# Substitutions in a minibinder against biopolymer transporter Tol

The target is biopolymer transporter Tol from Pseudomonadota.

Target sequence: MKSVIETYEPATGQVREVLVVAGRIEAPNWAPSGDWLLVNGDGRLFRVPLARPELLAIGTGPADRCNNDHGISPDGSVIVLSSHHEGVGSQIYAMPVAGGALRKVSPAAPSWWHGWSPDGARLAYVAARGGSRVVDVYTIGVEGGVERRLTQGEGHCDGPDYSADGARIYYNCDRGGHAQIWVMAADGTGQRQLFEDDCVNWFPHPSPDGRQLVYLAYPPRTLGHPADLPVALVLCDPDGGNRRRVRQFTGGQGTINVPSWSPDGRAFAYVRYEP

Starting binder: MSIEEEIEDFFWLFMKKAWDKMKKFFSGLRKKNAKKGNAEVQELIDEFEDMFEEAIGEAQSEHQKLMARLRELLK

Co-folded model of the target and the binder:
């Protein structure tokens, strides 16, 4: 099987094939500098320069089972990663992009990173607490400390990502029967479903210019968020209006799990898969 | 009812039941283990559930491929 890293430009419809990789590569973040992507594969993180694309391994020290829940700080100086540890589960760490020691951010496992506030001060993530596997949205200061739970175990809530102004968090949740796109204030108040359709909708990402939202649509009745299904990337207004399917391919898990817009909002990155 | 519709209905009925039963079963195991407080057992219970979720995901992927072939043959 092959992973195909691509970018899509909404204004022109332009698709760029960035890199084709044997095996499974996942979840591109676009660096704030605009010139490289962060991806994961086989428990490792990689830099992909856009000018001459190739996988360049990033040393993550003892975090050797990184999953697809990673990101880059708005100022480009810090990588946040989620790594599984045998006997513990997934934990969230921060490290300098330039290299250096890992610092644990999440106070407990399991925790999976998904979003960074635009001012760089807060992280949004998902976690299960209290012996339950019910996954809720949490936030925490980038320096760690006391986590704040924003959703209340009403269904699987996932994929939290901040609006461009930091005032809102978009996420997906199945509390209404199947996964749909939801939005709330950054402090967790005012939770509401953005729209409803028959698709199983995951991983909403607001654009940095505040004008668009992209999300992943699975076929109706899909269970979970599996790999290797016929999926679409859907663009819409931030209020959920004017939804249109802009890409269709084999994908799902690994495609757009984390924030992936270019810093100027002109394009976003994703992965599609081939046999 | 067409062959396509019969297969589709059976698949989703079966898969939804399997999913719900799996989720209920592992929720019960996590609650049982929480009383003992063994973090390594908790993580392994989660790994077992992940295995079932992955298997259910693979079944959905294969089902979509087979349905695509069936629709093409029935044109």
């Amino acid at each position: 099987m092959k992973s195909v890293i691509e970018t899509y430009e909404p204004a022109t419809g332009q698709v760029r094939e960035v890199l084709v990789v044997a095996g499974r590569i996942e979840a591109p973040n676009w660096a704030p500098s605009g010139d490289w992507l962060l991806v994961n594969g086989d428990g490792r993180l990689f830099r992909v320069p856009l000018a001459r694309p190739e996988l360049l391994a990033i040393g993550t020290g003892p975090a050797d089972r990184c999953n697809n829940d990673h990101g880059i700080s708005p100022d480009g100086s810090v990588i946040v990663l989620s790594s599984h540890h045998e006997g513990v589960g997934s934990q969230i760490y921060a490290m300098p992009v330039a290299g250096g020691a890992l610092r644990k951010v999440s106070p407990a496992a399991p925790s999976w990173w998904h979003g960074w506030s635009p001012d760089g001060a807060r992280l949004a993530y998902v976690a299960a607490r209290g012996g339950s596997r019910v996954v809720d949205v949490y936030t925490i200061g980038v320096e760690g400390g006391v986590e704040r739970r924003l959703t209340q175990g009403e269904g699987h809530c996932d994929g939290p990502d901040y609006s461009a102004d930091g005032a809102r968090i978009y996420y997906n949740c199945d509390r209404g029967g199947h996964a749909q796109i939801w939005v709330m204030a950054a402090d967790g108040t005012g939770q509401r479903q953005l729209f409803e359709d028959d698709c199983v909708n995951w991983f909403p990402h607001p654009s940095p210019d505040g004008r668009q939202l992209v999300y992943l649509a699975y076929p109706p009745r899909t269970l979970g968020h599996p790999a290797d299904l016929p999926v679409a990337l859907v663009l819409c207004d931030p209020d959920g209006g004017n939804r249109r399917r802009v890409r269709q391919f084999t994908g799902g898990q690994g495609t757009i799990n984390v924030p992936s817009w270019s810093p100027d909002g002109r394009a976003f990155a994703y992965v599609r898969y081939e046999p | 009812m067409s062959i396509e519709e019969e297969i589709e209905d059976f698949f989703w009925l079966f898969m939804k039941k399997a999913w719900d039963k799996m989720k209920k079963f592992f929720s019960g195991l996590r609650k049982k283990n929480a009383k003992k407080g063994n973090a390594e057992v908790q993580e392994l219970i989660d790994e077992f559930e992940d295995m079932f979720e992955e298997a259910i995901g693979e079944a959905q992927s294969e089902h979509q491929k087979l349905m695509a072939r069936l629709r093409e043959l029935l044109k």

All structures and effects described here come from computation, not experiment.

## A to P at position 39

The binder's A39, in helix 2, only grazes the target's G87. As a result of the substitution, predicted affinity holds. Proline makes the same faint contact, and the binder's R30 settles against the target's G131. Proline often disrupts helices, but this site seems to tolerate it. The starting design remains the reference, the best design so far.

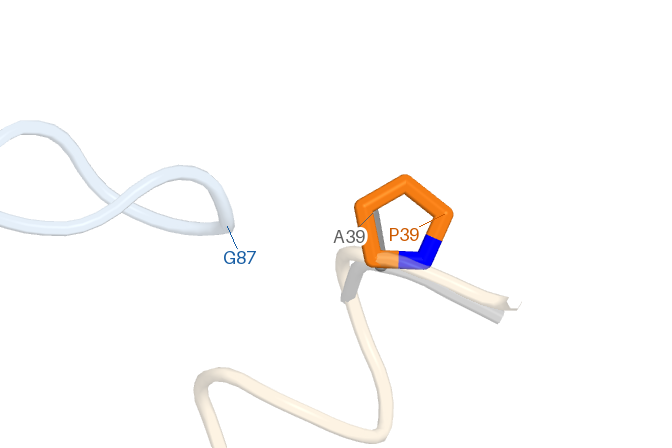
A to P at position 39 beside the target's G87, with the old side chain gray, the new one orange and target residues blue. The close-ups each come from a single predicted structure, whose polar contacts are dashed; some don't hold up in repeat predictions, and the text doesn't count them.

## D to F at position 50, I to Q at 56, Q to S at 64

In helix 2, D50 forms a salt bridge with the target's R133, I56 brushes its L223 and Q64 rests on its P230. Introduced together, the substitutions are a neutral change for predicted binding and are not kept. F50 and Q56 find no lasting partner, while S64 only skims the target's L229 and P230. The binder's E47 gains a hydrogen bond to the target's H84, which may offset the losses.

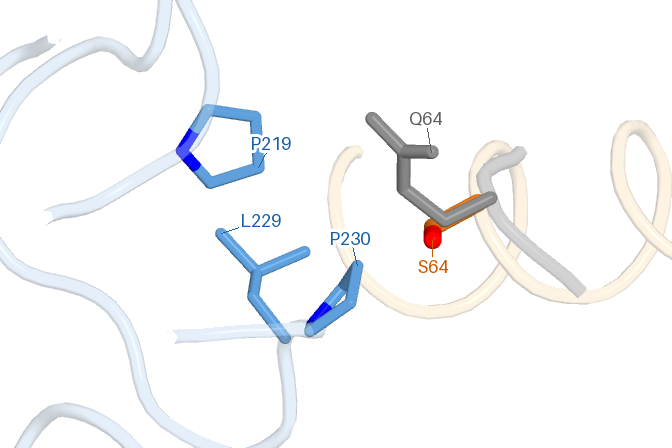
Q to S at position 64, with the target's P219, L229 and P230.

## Q to L at position 60

Q60, in helix 2, lies against the target's loop residue L223 and hydrogen-bonds to its backbone. Predicted binding under this substitution is severely impaired, and the reference stands. The variant has no reliable docking position. Leucine is similar in size to glutamine but cannot form that hydrogen bond, so the amide probably anchors the binder here.

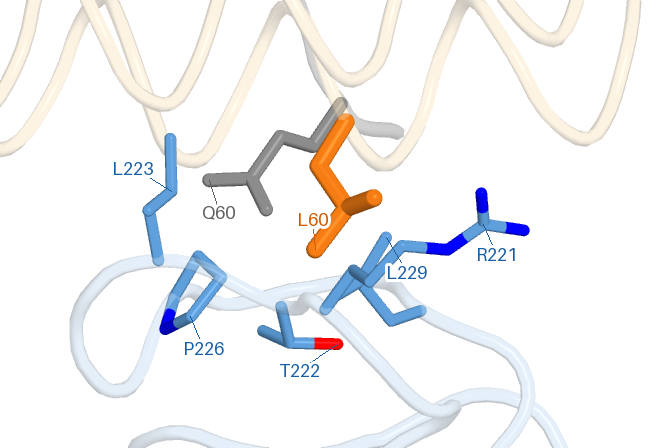
Q to L at position 60, overlaid on the earlier design's pose, with the target's R221, T222, L223, P226 and L229.

## M to L at position 15, E to Y at 49, Q to R at 60

M15, in helix 1, lightly touches the target's L223. E49, in helix 2, pairs with the target's R133, and Q60 holds the L223 backbone. The way I see the prediction, this set is a large loss for binding, and it is dropped. No convincing complex emerges. Losing Q60 could be enough, since arginine is longer and lacks the amide, but the effects cannot be separated.

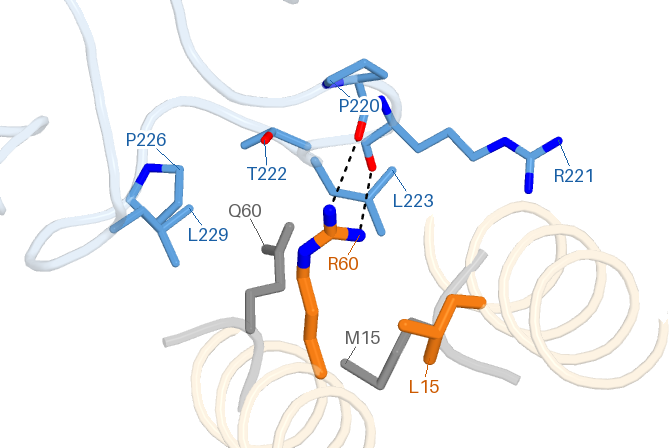
Q to R at position 60 and M to L at 15, with target residues including R221, L223 and L229.

## Q to K at position 42

Q42, in helix 2, hydrogen-bonds to the backbone of the target's G131. With lysine here, the binder is likely on par with the reference in the model, so Q42 stays. K42 just reaches the target's P110, and the binder's E49 loses its salt bridge to the target's R133. Neither lost interaction appears essential.

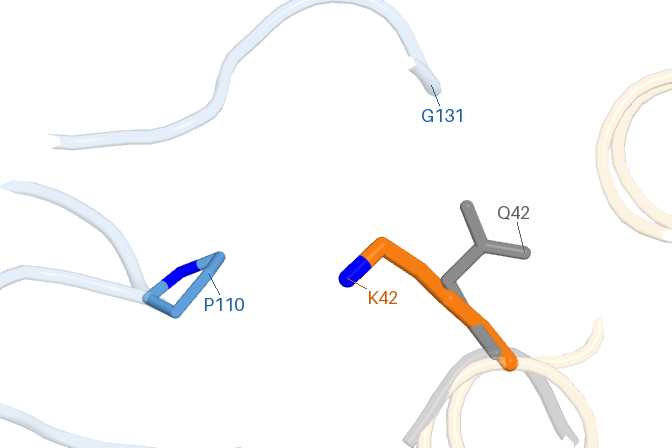
Q to K at position 42, with the target's P110 and G131.

## R to F at position 30, E to P at 40, E to I at 49

R30, in helix 1, leans on the target's R133 despite their shared charge. E40, in helix 2, sits against the target's G87, and E49 pairs with R133. As a result of these substitutions, predicted affinity decreases sharply, and none is kept. The binder cannot be placed with confidence. Proline may distort helix 2, or the charged R133 may be poorly served by nonpolar neighbors.

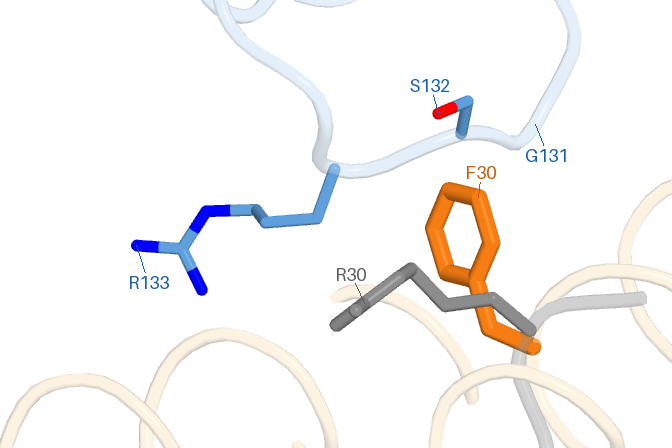
R to F at position 30, overlaid on the earlier design's pose, with the target's G131, S132 and R133.

## E to A at position 43, E to K at 49, Q to Y at 60

E43, in helix 2, hydrogen-bonds to the target's H84 and lies over its G87 and V88. E49 pairs with the target's R133, and Q60 bonds to its L223. Introduced into this binder, the set is a major setback for predicted binding and is discarded. There is no dependable pose. The loss of Q60 is again a sufficient explanation, though alanine cannot bond to H84 and lysine may repel R133.

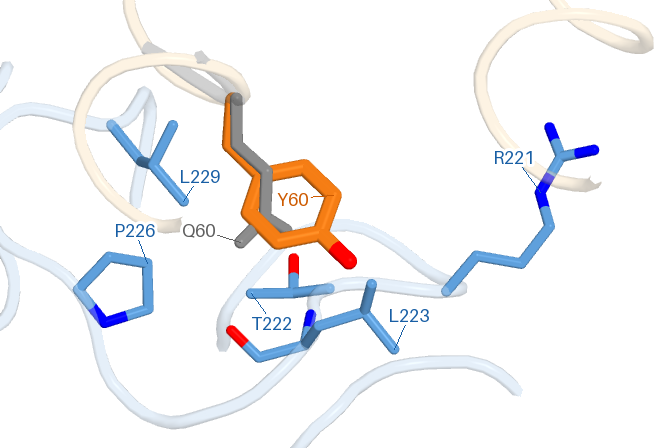
Q to Y at position 60, overlaid on the earlier design's pose, with the target's R221, T222, L223, P226 and L229.

## E to R at position 8, K to L at 16, E to M at 40

In helix 1, E8 forms a salt bridge with the target's R221 and K16 grazes its L223. E40 rests on the target's G87. Modelled binding under these substitutions is badly impaired, leaving the reference unchanged. The docking becomes uncertain. Repulsion between the new R8 and the target's R221 is plausible, but no substitution is tested alone.

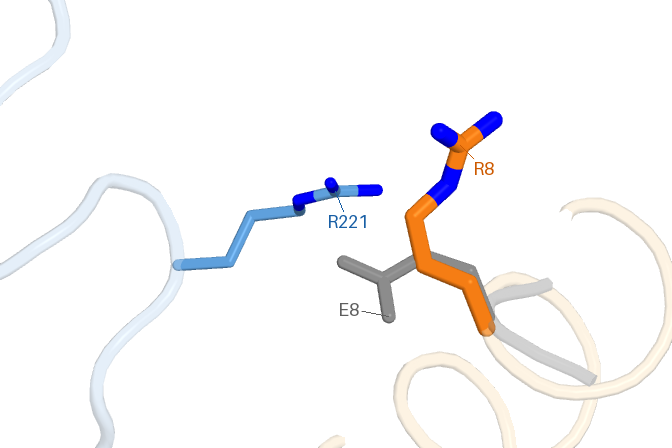
E to R at position 8, overlaid on the earlier design's pose, with the target's R221.

## W to H at position 12

W12, in helix 1, lies against the target's R221 and T222. As I read the prediction, histidine is a gain for binding, and this variant becomes the reference. H12 keeps the contact with R221 but not T222, and the binder's E8 loses its salt bridge to R221. The contacts do not explain the gain, although a smaller, more polar ring may fit this loop more comfortably.

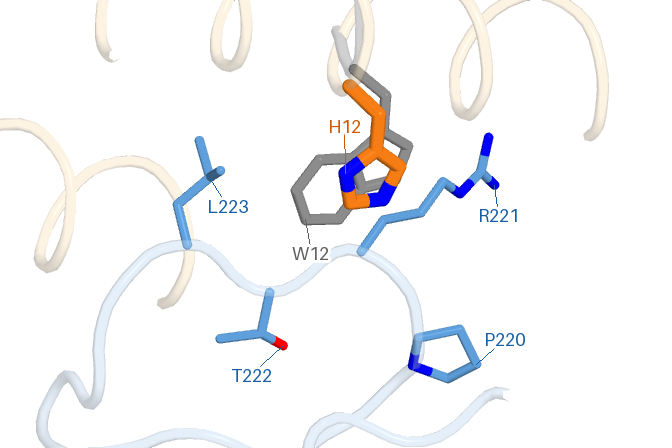
W to H at position 12, with the target's P220, R221, T222 and L223.

## R to K at position 30, E to R at 40, D to G at 50

R30 leans on the target's R133, D50 pairs with that same arginine, and E40 now only brushes the target's G87. With these substitutions, the binder is likely poorer than the reference in the model, so they are dropped.

R40 gains a salt bridge to the target's E86, but K30 merely skims the target's G131 and G50 has no stable contact. The binder's S27 comes to rest on R133, while its D46 loses packing and a backbone hydrogen bond there. Its E43 shifts from the target's V88 to E86. These rearrangements, perhaps with glycine loosening helix 2, may outweigh the new salt bridge.

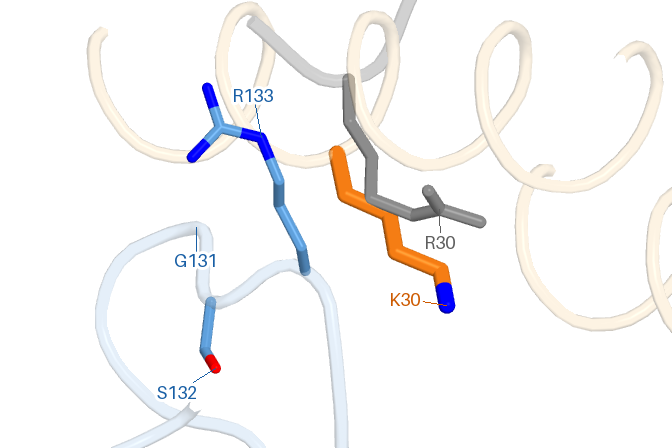
R to K at position 30, with the target's G131, S132 and R133.

## Q to Y at position 42

In the current reference, Q42 makes only slight contact with the target's G131. As a result of the substitution, predicted affinity holds, and the reference stays. Y42 has no persistent partner, while the binder's I56 packs against the target's L223. As with lysine, position 42 seems to contribute little.

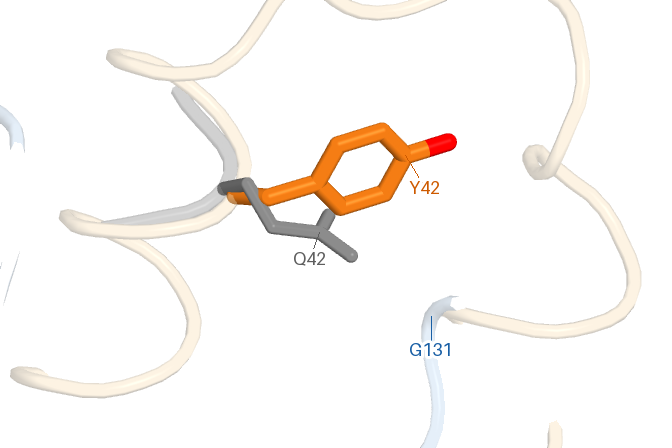
Q to Y at position 42, with the target's G131.

## E to D at position 43

E43 hydrogen-bonds to the target's H84 and covers its G87 and V88. Introduced into this binder, aspartate is a neutral change for predicted binding and is not adopted here. D43 keeps those contacts and adds a hydrogen bond to the G87 backbone. Either acid apparently serves this patch.

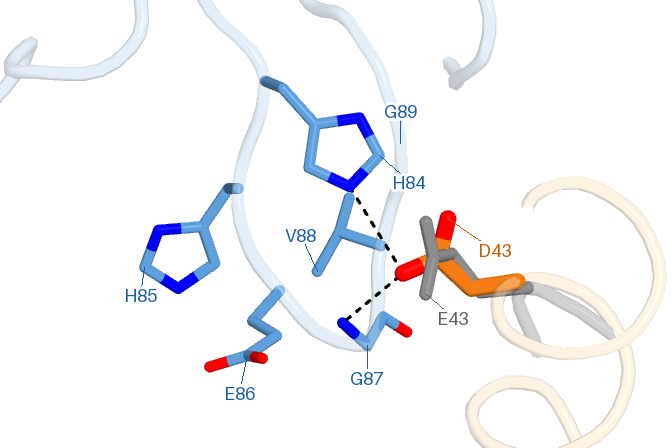
E to D at position 43, with the target's H84 through G89.

## R to N at position 30, E to D at 43, E to Q at 47

R30 sits against the like-charged R133 of the target. E43 bonds to the target's H84, which E47, also in helix 2, only grazes. Predicted binding under these substitutions is improved, and all three pass into the new reference.

N30 packs on R133 without the charge repulsion. Q47 rests on H84 and hydrogen-bonds to the target's E86. D43 again bonds to H84 and the target's G87 backbone, though it lies near the like-charged E86. The binder's E40 and Q42 gain packing on G87 and R133, respectively. Its D50 loses the salt bridge to R133, and its D46 loses packing and a backbone hydrogen bond there.

Since D43 alone is neutral, the gain probably involves replacing poorly matched charges with amides at 30, 47 or both.

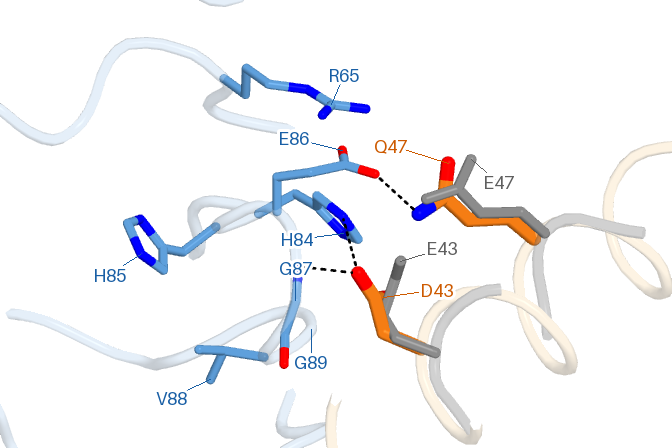
E to D at position 43 and E to Q at 47, with the target's R65 and H84 through G89.

## E to K at position 40

E40 packs against the target's G87. The way I see it, lysine is a non-event for predicted binding, so E40 stays. K40 makes the same contact, which suggests that charge matters little here. It also suggests that losing glutamate at 40 does not by itself explain the earlier setbacks.

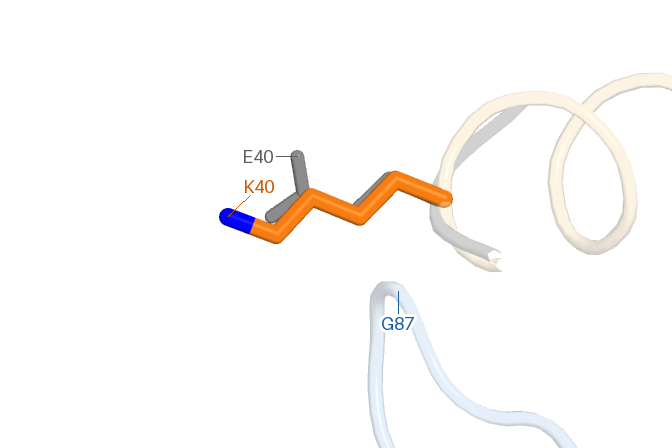
E to K at position 40, with the target's G87.

## L to D at position 13, M to A at 15, Q to H at 64

L13, in helix 1, has no regular contact with the target. M15 brushes the target's L223, and Q64 rests on its P230. With these substitutions, the binder is likely on par with the reference in the model, and they are not kept. D13 remains unengaged and A15 still brushes L223. H64 spreads over the target's P219, L229 and P230 without evident benefit, suggesting a permissive position.

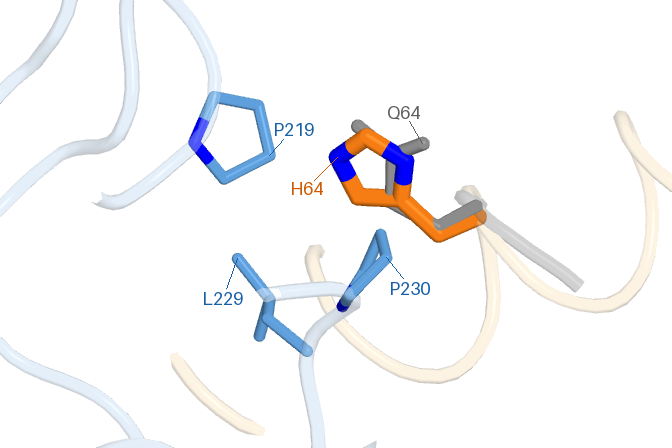
Q to H at position 64, with the target's P219, L229 and P230.

## L to D at position 13, S to G at 27, E to D at 49

In the current reference, none of L13, S27 (both in helix 1) or E49 consistently touches the target. As a result of the substitutions, predicted affinity holds, and the reference is unchanged. The new residues are equally detached, which probably explains the tolerance.

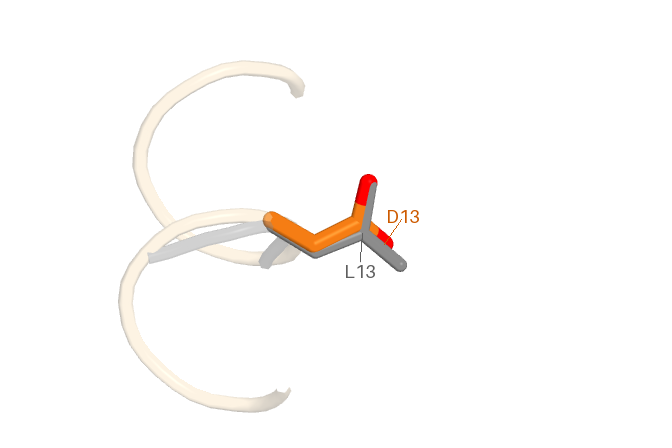
L to D at position 13, with no target residue close enough to be drawn.

## What the predictions favor

The best design carries W to H at position 12, R to N at 30, E to D at 43 and E to Q at 47. Its interface is modelled with confidence, and it is predicted to bind better than the starting design.

Final binder: MSIEEEIEDFFHLFMKKAWDKMKKFFSGLNKKNAKKGNAEVQDLIDQFEDMFEEAIGEAQSEHQKLMARLRELLK

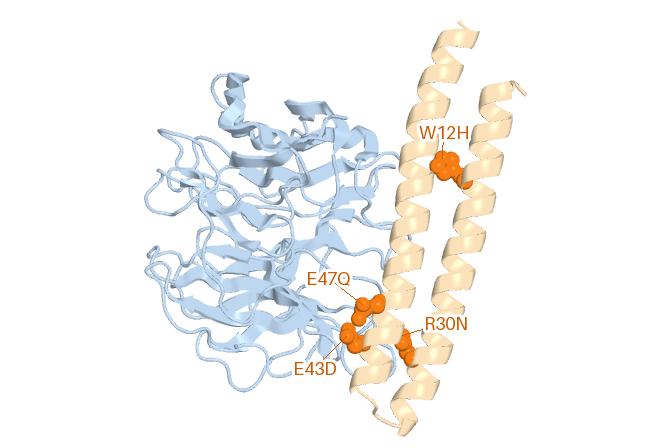
The final complex, with the target pale blue, the binder pale orange and side chains that differ from the start shown as orange spheres.

The predictions most clearly favor glutamine at binder position 60, bonded to the backbone of the target's L223. Nearby, the binder's W19 lies on the target's L223 and G224, and its S61 bonds to the target's D228 backbone, though neither is varied. Against the target's R221, histidine at 12 is preferred to tryptophan.

At the target's H84 to V88 patch, the favored arrangement is an acid at binder position 43 and a neutral amide at 47. Beside the target's R133, it is asparagine at 30, with the binder's D46 supplying a salt bridge. The two amides are supported only in combination. The salt bridges from binder positions 8, 49 and 50 appear dispensable, and positions 13, 39, 42 and 64 accept the changes tried.

Above all, the predictions argue against replacing Q60. With less certainty, because these appear only in combined variants, they discourage positive charges facing the target's R221 or R133, nonpolar residues around R133, removing the acid at 43, and proline at 40 or glycine at 50.